The target was a DUF721 domain-containing protein from Pseudomonadota.

Target sequence: MAGGRSLVRLDPVHRGERIEVWQARAYSVPVDPLLPLERMTEPYTAVATITIDAGTAYVQGMHGEMSRAIMRSFRARLRAIGVSRIRWQRQRARGVKQVEQEA

Starting nanobody, numbered sequentially along the chain: QVQLVESGGGLVQAGGSLRLSCAASGRISSNADMGWFRQAPGKEREFVAVVFWAFDSTDYAHSVKGRFTISRDNAKNTVYLQMNSLKPEDTAVYYCAVEEGGFLDERYAYWGQGTQVTVSS

The predicted pose of the binder on its target:
Amino acid sequence: MAGGRSLVRLDPVHRGERIEVWQARAYSVPVDPLLPLERMTEPYTAVATITIDAGTAYVQGMHGEMSRAIMRSFRARLRAIGVSRIRWQRQRARGVKQVEQEA
Amino acid sequence: QVQLVESGGGLVQAGGSLRLSCAASGRISSNADMGWFRQAPGKEREFVAVVFWAFDSTDYAHSVKGRFTISRDNAKNTVYLQMNSLKPEDTAVYYCAVEEGGFLDERYAYWGQGTQVTVSS
């Protein structure tokens, strides 16, 4: 992809000393992940909230369109900001279920 | 060890339907992504469909979208592929794939032995 464009961008919402909160957005075409969000003209097709603690990203379920290409891009963007492990969280009737994967 | 057993293949007329099943057994987590690939004679194996555990969502190859539906039964560790409106170009050996921690990156998947689907015109 020219100029480092990707299907997924990560944008920080809160960056504390230990815990960071980020938003992940996925697109149907590669976008510039460094373009300020308010200047984006391409609509996103999926979104998720990510909490990062000590190199682990805790991801609540993503809403929207998914693909293998989007998931590869998501992992690559997480690795670029220092994430080595991903914990996927899903709410169930009896609580939160988690699975851990390598980024 | 993980073992995958595909079933449901066969010969069908163009426009017909088939349903493939794949039962996973052994040391496999209920958290695995499950999917289907296919390989026609003289061609490379190609992605068909996946169901992601993490998102309760699916993805399909462009050539089958709208005609094929993937689903899973987590209690049975079984994935299904409902194939409707079959075309002769869908003729291939269909392989079940299971991958923990990846989105069916062929590098890390467990594979079944395959089931033949033949669509006659």
């Amino acid at each position: 992809m020219a100029g480092g464009r990707s299907l997924v961008r990560l944008d920080p919402v809160h960056r504390g000393e230990r815990i960071e909160v980020w938003q992940a957005r996925a697109y149907s075409v590669p976008v510039d992940p460094l373009l300020p969000l308010e200047r984006m003209t391409e609509p996103y097709t999926a979104v998720a909230t990510i909490t990062i603690d000590a190199g682990t990203a805790y991801v609540q379920g993503m809403h929207g369109e998914m693909s293998r290409a989007i998931m590869r891009s998501f992992r690559a963007r997480l690795r670029a900001i220092g994430v080595s492990r991903i914990r996927w969280q899903r709410q169930r009737a009896r609580g939160v279920k988690q699975v851990e994967q390598e980024a | 060890q993980v073992q995958l057993v595909e079933s449901g293949g066969g010969l069908v007329q163009a426009g017909g339907s088939l349903r493939l099943s794949c039962a996973a057994s052994g040391r496999i987590s209920s958290n695995a992504d499950m999917g289907w690939f296919r390989q026609a004679p003289g061609k490379e194996r190609e992605f068909v469909a996946v169901v992601f555990w993490a998102f309760d969502s699916t993805d399909y190859a462009h050539s089958v979208k709208g005609r094929f539906t993937i689903s899973r039964d987590n209690a049975k560790n079984t994935v299904y592929l409902q194939m409707n409106s079959l075309k002769p170009e869908d003729t291939a050996v269909y392989y079940c794939a299971v991958e923990e921690g990846g989105f069916l990156d062929e590098r890390y998947a467990y594979w079944g032995q395959g089931t033949q689907v033949t669509v006659s015109s």

All structures and binding changes described here were predicted by computation, and none was observed in an experiment.

## Candidate 1

In the p.Phe103Met variant of the binder, the predicted interaction with the target was preserved. In CDR3, Phe103 had rested against target Met71, Arg75 and Trp88, and its backbone had hydrogen-bonded to Arg68. Methionine gave up that bond and Trp88 but reached target Arg72, suggesting that another hydrophobic side chain could serve here. The starting design remained the current lead.

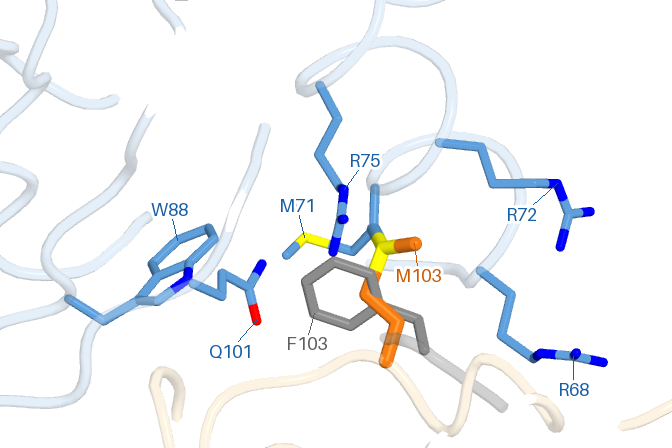
The p.Phe103Met swap, with the old side chain in gray, the new one in orange, and target residues including Met71, Arg72, Arg75 and Trp88 in blue. Each close-up shows one of several predicted models, with close polar atoms joined by dashes; the text goes by what most predictions agree on, which may be fewer bonds.

## Candidate 2

The next swap, p.Trp53Phe in CDR2, left predicted binding about the same. Tryptophan had lain against target Trp88, Arg90, Lys97 and Val99, whereas phenylalanine found no stable partner and the binder shifted. The tryptophan's many contacts were apparently dispensable. The swap was not kept.

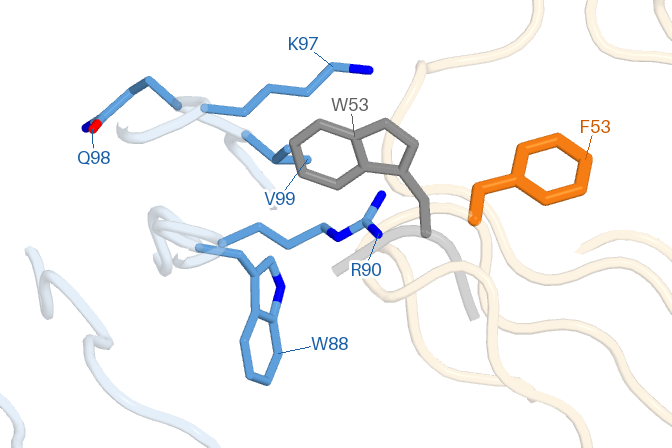
The p.Trp53Phe swap beside target Trp88, Arg90, Lys97 and Val99.

## Candidate 3

Introduced into the current lead, p.Asn31Gln, p.Trp53Ala and p.Ala54Phe greatly boosted predicted binding. The binder repositioned, and residue 54, formerly touching only target Trp88, now also met Val59, Met62, Met66, Met71 and Phe74. Ala53 lay against target Trp88, hydrogen-bonding to it through the backbone, while Gln31 in CDR1 added a backbone bond to target Gln101. Covering the hydrophobic patch plausibly helped, although no single swap could be credited. This candidate became the current lead.

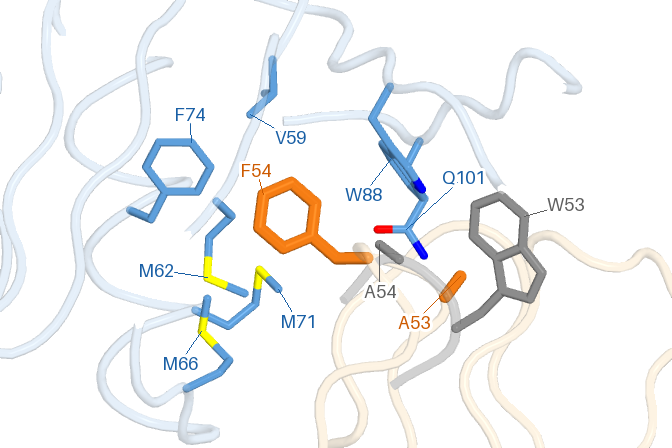
The p.Ala54Phe and p.Trp53Ala swaps with target Val59, Met62, Met66, Met71, Phe74 and Trp88.

## Candidate 4

Together, p.Ala53Tyr, p.Phe54Leu and p.Tyr108Ser in the binder were expected to lower affinity. In an altered pose, residue 53 lost its hold on target Trp88, and Leu54 reached only Met62 and Met66 of the hydrophobic patch. Ser108 in CDR3 merely grazed target Gln101. Poorer coverage of the patch may have been responsible. The current lead stood.

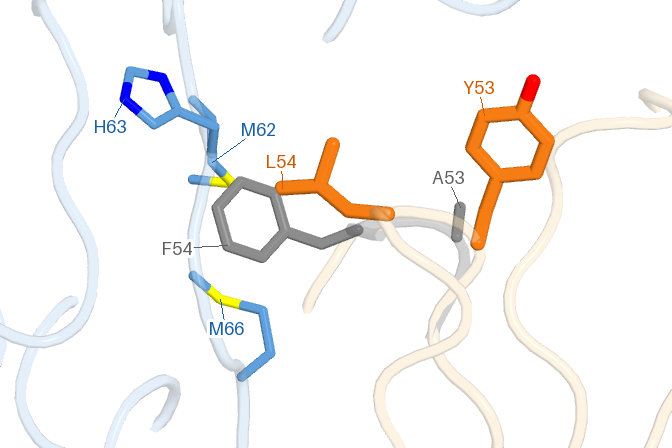
The p.Phe54Leu and p.Ala53Tyr swaps near target Met62, His63 and Met66, with the old binder overlaid on the new pose.

## Candidate 5

Within the binder, p.Phe55Asn and p.Leu104Gln decreased computed affinity. Phe55 in CDR2 had pressed against target Val59, Gly61, Met62 and Trp88, but the small, polar asparagine only skimmed that surface. Residue 104 in CDR3 made marginal contact both before and after. The binder moved, drawing Phe54 away from target Val59 and Phe74. Lost hydrophobic contact probably outweighed a new salt bridge between binder Glu106 and target Arg68. Neither swap was retained.

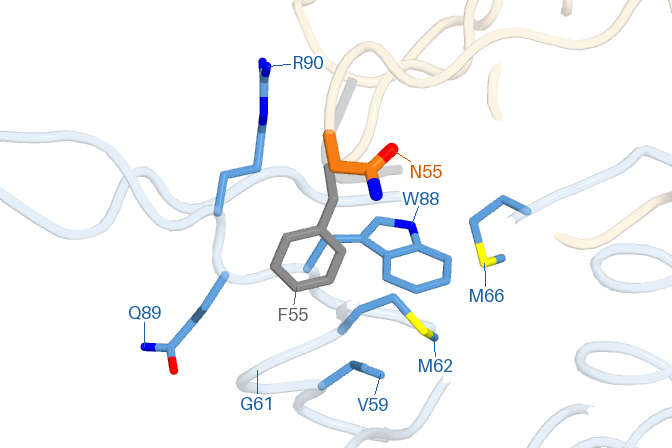
The p.Phe55Asn swap among target Val59, Gly61, Met62 and Trp88.

## Candidate 6

On its own, p.Phe54Ser was expected to weaken binding. Serine kept the contact with target Trp88 but lost those with Val59, Phe74 and the methionines. This isolated swap suggested that, in the current lead, position 54 contributed by burying nonpolar surface that a short, polar side chain could not cover. Phe54 stayed.

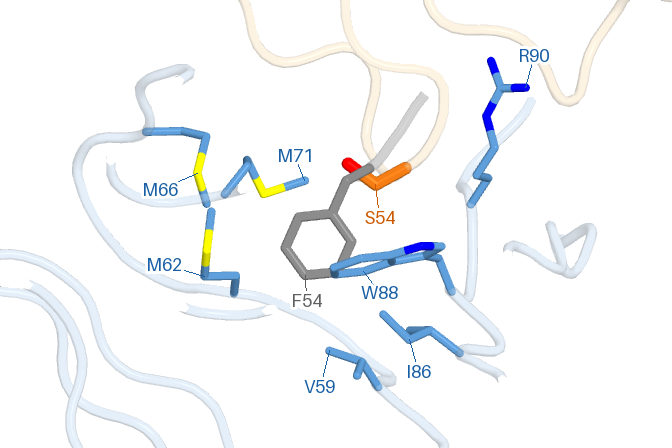
The p.Phe54Ser swap with target Val59, Met62, Met66, Met71 and Trp88.

## Candidate 7

In the variant carrying p.Ala53Tyr and p.Phe54Ala, the modelled interaction was greatly weakened. Tyr53 formed hydrogen bonds to target Arg90 and Lys97, but Ala54 touched only Trp88, and binder Phe55 slipped off target Val59 and Gly61. The pair recreated the starting pattern of a large residue followed by a small one, and the polar bonds seemingly could not repay the lost packing. Both swaps were dropped.

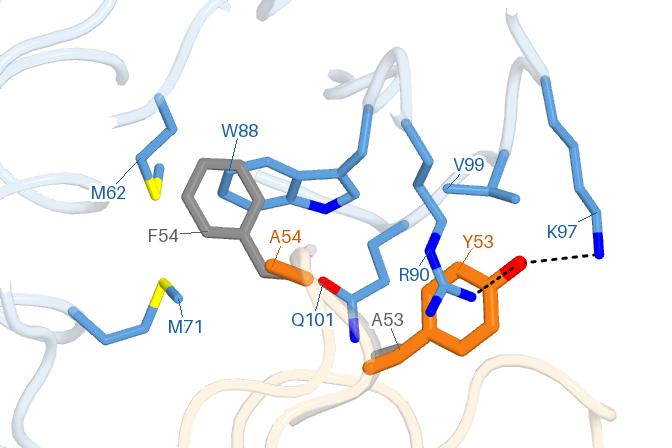
The p.Phe54Ala and p.Ala53Tyr swaps near target Met71, Trp88, Arg90 and Lys97.

## Candidate 8

Next came p.Ala53Glu, p.Asp56Leu and p.Ser57Thr, all in CDR2, which hurt predicted binding. Asp56 had formed a salt bridge with target Arg90, whereas the uncharged leucine made no lasting contact. Glu53 bonded to that arginine only through the backbone, and residue 57 loosened against target Met66 as the pose changed. Losing the charge pair was one plausible cause. The current lead was unchanged.

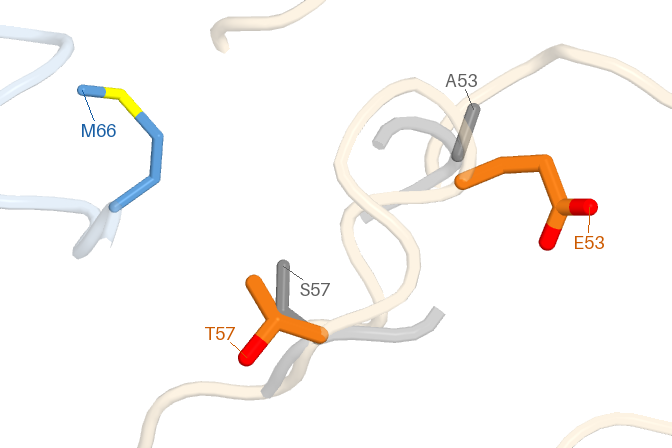
The p.Ala53Glu and p.Ser57Thr swaps with target Met66, the old binder overlaid on the new pose.

## Candidate 9

Swapped into the current lead, p.Leu104Glu boosted predicted binding. Leucine had only brushed target Arg68, but glutamate lay along Arg72 and formed a salt bridge with Arg75. A negative charge appeared to suit this arginine-rich helix. Binder Phe54 also changed partners, leaving target Val59 and Met66 for Ile86 and Arg87. This candidate became the current lead.

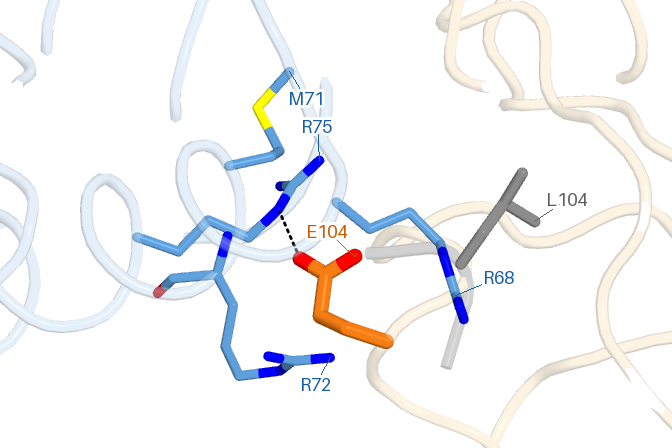
The p.Leu104Glu swap beside target Arg68, Arg72 and Arg75, with the old binder overlaid on the new pose.

## Candidate 10

In the binder, p.Val50Ile, p.Phe52Leu and p.Glu100Met were expected to leave affinity intact. In CDR2, Ile50 met target Arg68 as valine had, while Leu52 kept Met66 but lost Ser67, Arg68 and Met71. Binder residue 100 contributed little contact in either form. New backbone bonds to target Trp88 and Arg90 may have compensated for the missing ring. The swaps were not carried forward.

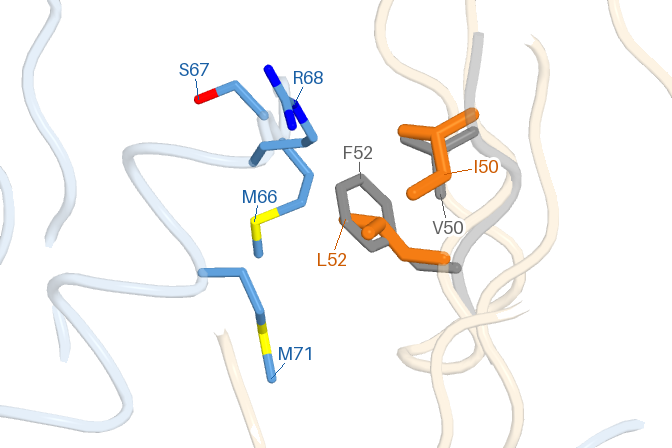
The p.Phe52Leu and p.Val50Ile swaps with target Met66, Ser67, Arg68 and Met71.

## Candidate 11

Within the binder's CDR3, p.Gly101Lys did not appreciably alter computed affinity. Glycine had scarcely reached target Arg75 and Gln101, and lysine made no consistent contact, which perhaps explained why its positive charge was tolerated. The current lead kept its glycine.

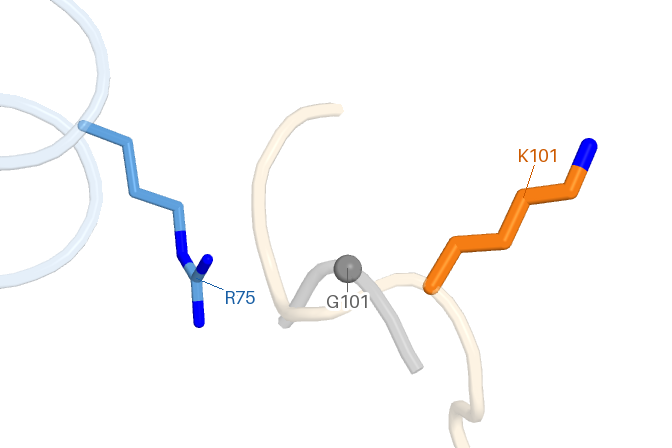
The p.Gly101Lys swap with target Arg75.

## Candidate 12

The pair p.Asp59Gly and p.Glu104Phe was expected to weaken binding severely. Binder Asp59 had touched target Ser67 and hydrogen-bonded to the backbone of Arg68, while Glu104 had paired with target Arg75. The variant could not be placed reliably, so its contacts were unknown. Removing two acidic anchors beside a basic helix was a likely explanation, and both acids were retained.

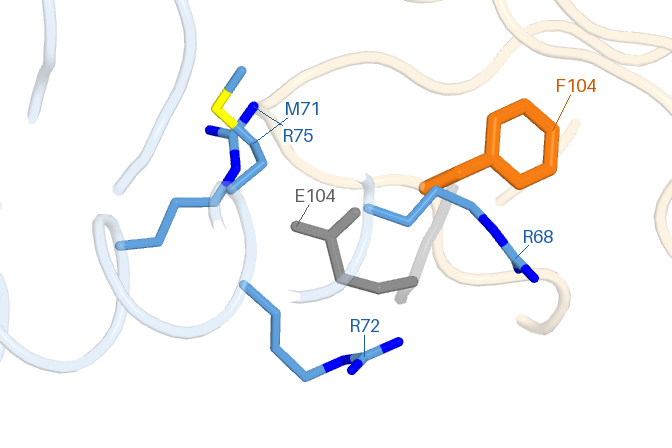
The p.Glu104Phe swap near target Arg68, Arg72 and Arg75, with the variant superimposed on the earlier pose.

## Candidate 13

In the variant combining p.Ala32Gln, p.Phe54Ala and p.Glu99Thr, the predicted interaction was preserved. Binder residue 32 still only grazed target Gln101, and binder residue 99 remained without a stable contact. Ala54 kept target Trp88 but lost the ring's other partners, including Met71 and Ile86. The contacts did not explain this tolerance, although Phe54 may have mattered less once Glu104 was present. The current lead stood.

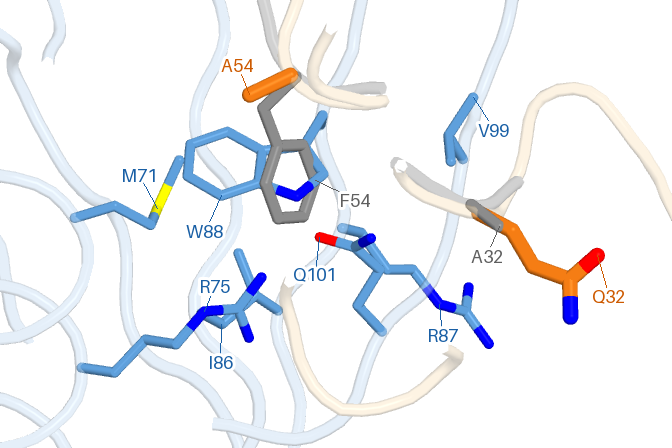
The p.Phe54Ala and p.Ala32Gln swaps among target Met71, Ile86, Trp88 and Gln101.

## Candidate 14

The next pair, p.Gln31Asn and p.Phe54Leu, helped predicted binding. The restored Asn31 lost a hydrogen bond to target Gln98 but kept those to Glu100 and Gln101. Leu54 settled against target Met71, Ile86 and Gln101, and binder Asp56 gained contact with target Trp88.

Leucine had faced target Met62 and Met66 in candidate 4, so its different surroundings here may have suited it better, though its effect was not separated from that of Asn31. This candidate became the current lead.

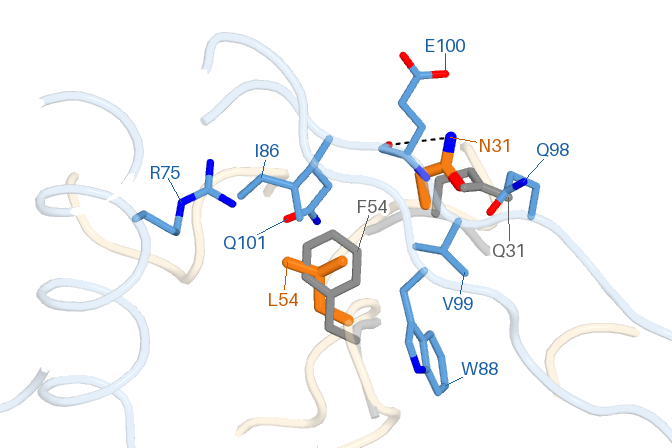
The p.Phe54Leu and p.Gln31Asn swaps beside target Ile86, Trp88, Val99, Glu100 and Gln101.

## Candidate 15

Placed in the current lead, p.Glu100Ser, p.Gly101Ile and p.Gly102Lys sharply impaired modelled binding. The original CDR3 residues had made only glancing contacts. Ile101 now leaned on target Gln101, while binder Leu54 lost target Ile86 and Gln101, and Phe55 lost target Met66. Because Gly101 alone had accepted lysine, the cause may have been the branched isoleucine or the loss of both flexible glycines. The swaps were discarded.

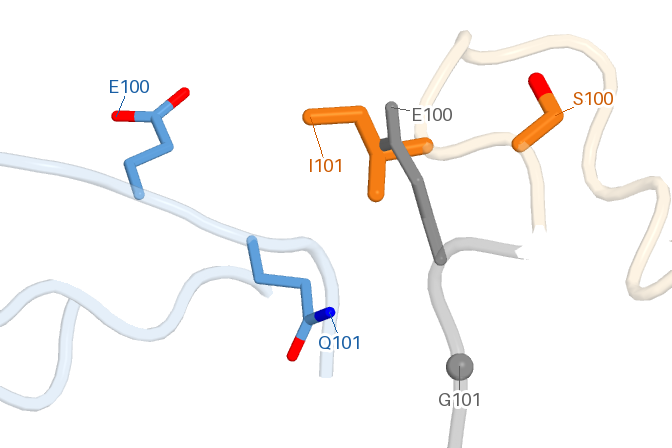
The p.Gly101Ile and p.Glu100Ser swaps near target Glu100 and Gln101, with the old binder overlaid on the new pose.

## Candidate 16

In the binder's CDR2, p.Phe52Arg and p.Ser57Arg were expected to lower affinity greatly. Both original residues had rested on target Met66, with Phe52 also covering Ser67, Arg68 and Met71. No dependable pose emerged. Two long, positive side chains were presumably a poor match for methionines beside an already basic helix. Neither was kept.

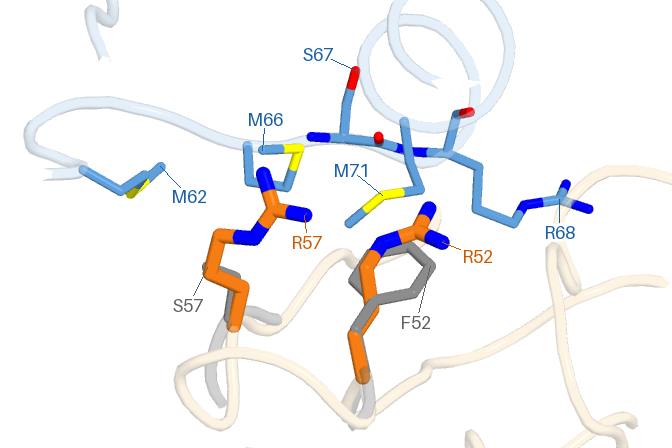
The p.Phe52Arg and p.Ser57Arg swaps near target Met66, Arg68 and Met71, with the variant superimposed on the earlier pose.

## Candidate 17

Within the binder, p.Asn31Arg, p.Asp33Thr and p.Phe55Tyr greatly decreased predicted affinity. In CDR1, Asn31 and Asp33 had hydrogen-bonded to the target strand bearing Glu100 and Gln101, while Phe55 had come to occupy the hydrophobic patch. The new pose was too uncertain to interpret, but disrupting those bonds or burying a hydroxyl could each have been costly. The current lead was retained.

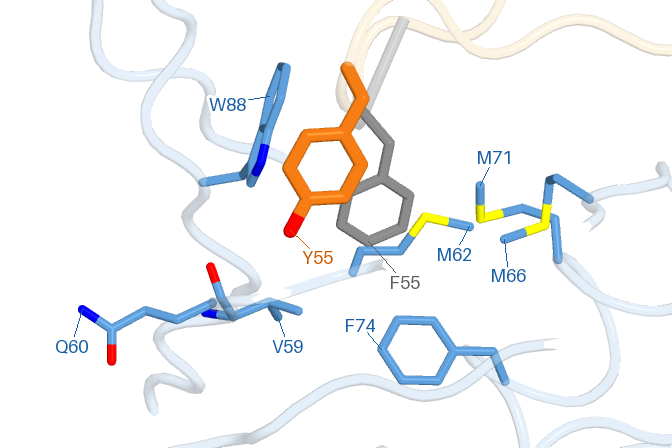
The p.Phe55Tyr swap among target Val59, Met62, Met66, Phe74 and Trp88, with the variant superimposed on the earlier pose.

## What the predictions favored

Candidate 14 was the best design overall, with a confidently modelled interface and far better predicted binding than the start. Its net swaps were p.Trp53Ala, p.Ala54Leu and p.Leu104Glu.

Final sequence: QVQLVESGGGLVQAGGSLRLSCAASGRISSNADMGWFRQAPGKEREFVAVVFALFDSTDYAHSVKGRFTISRDNAKNTVYLQMNSLKPEDTAVYYCAVEEGGFEDERYAYWGQGTQVTVSS

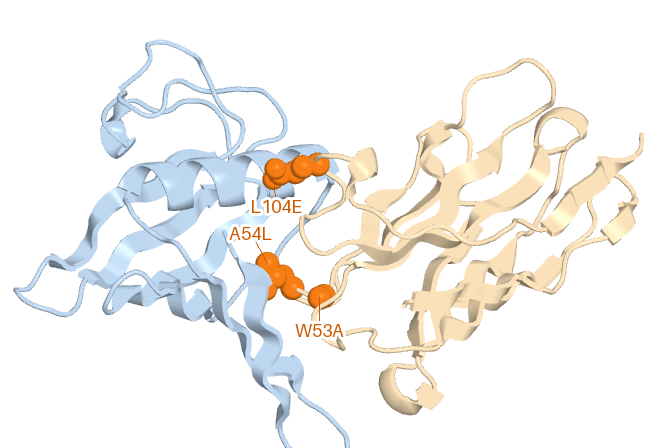
The final complex, with the target in pale blue, the binder in pale orange, and side chains differing from the start as orange spheres.

The predictions favored a hydrophobic center in CDR2. Binder Phe55 covered target Val59, Met62, Met66, Met71, Phe74 and Trp88, supported by a small residue at 53 and nonpolar ones at 52 and 54. The preferred size at 54 appeared to depend on the rest of the design.

Around that center, they favored acidic and polar side chains. Binder Glu104 paired with target Arg75, the only gain traced to a single swap. Binder Asp56 paired with target Arg90, and Asp59 bonded to the backbone of target Arg68, a residue also contacted by binder Phe47 and Val50. Binder Asn31 and Asp33 held the target strand at Glu100 and Gln101.

The predictions disfavored small polar residues facing the hydrophobic patch, loss of the acidic anchors, arginines at binder positions 52 and 57, replacement of binder residues 100 to 102 together, and the joint change of 31, 33 and 55. Most of these cautions came from combined swaps, so they applied more firmly to the combinations than to any one residue.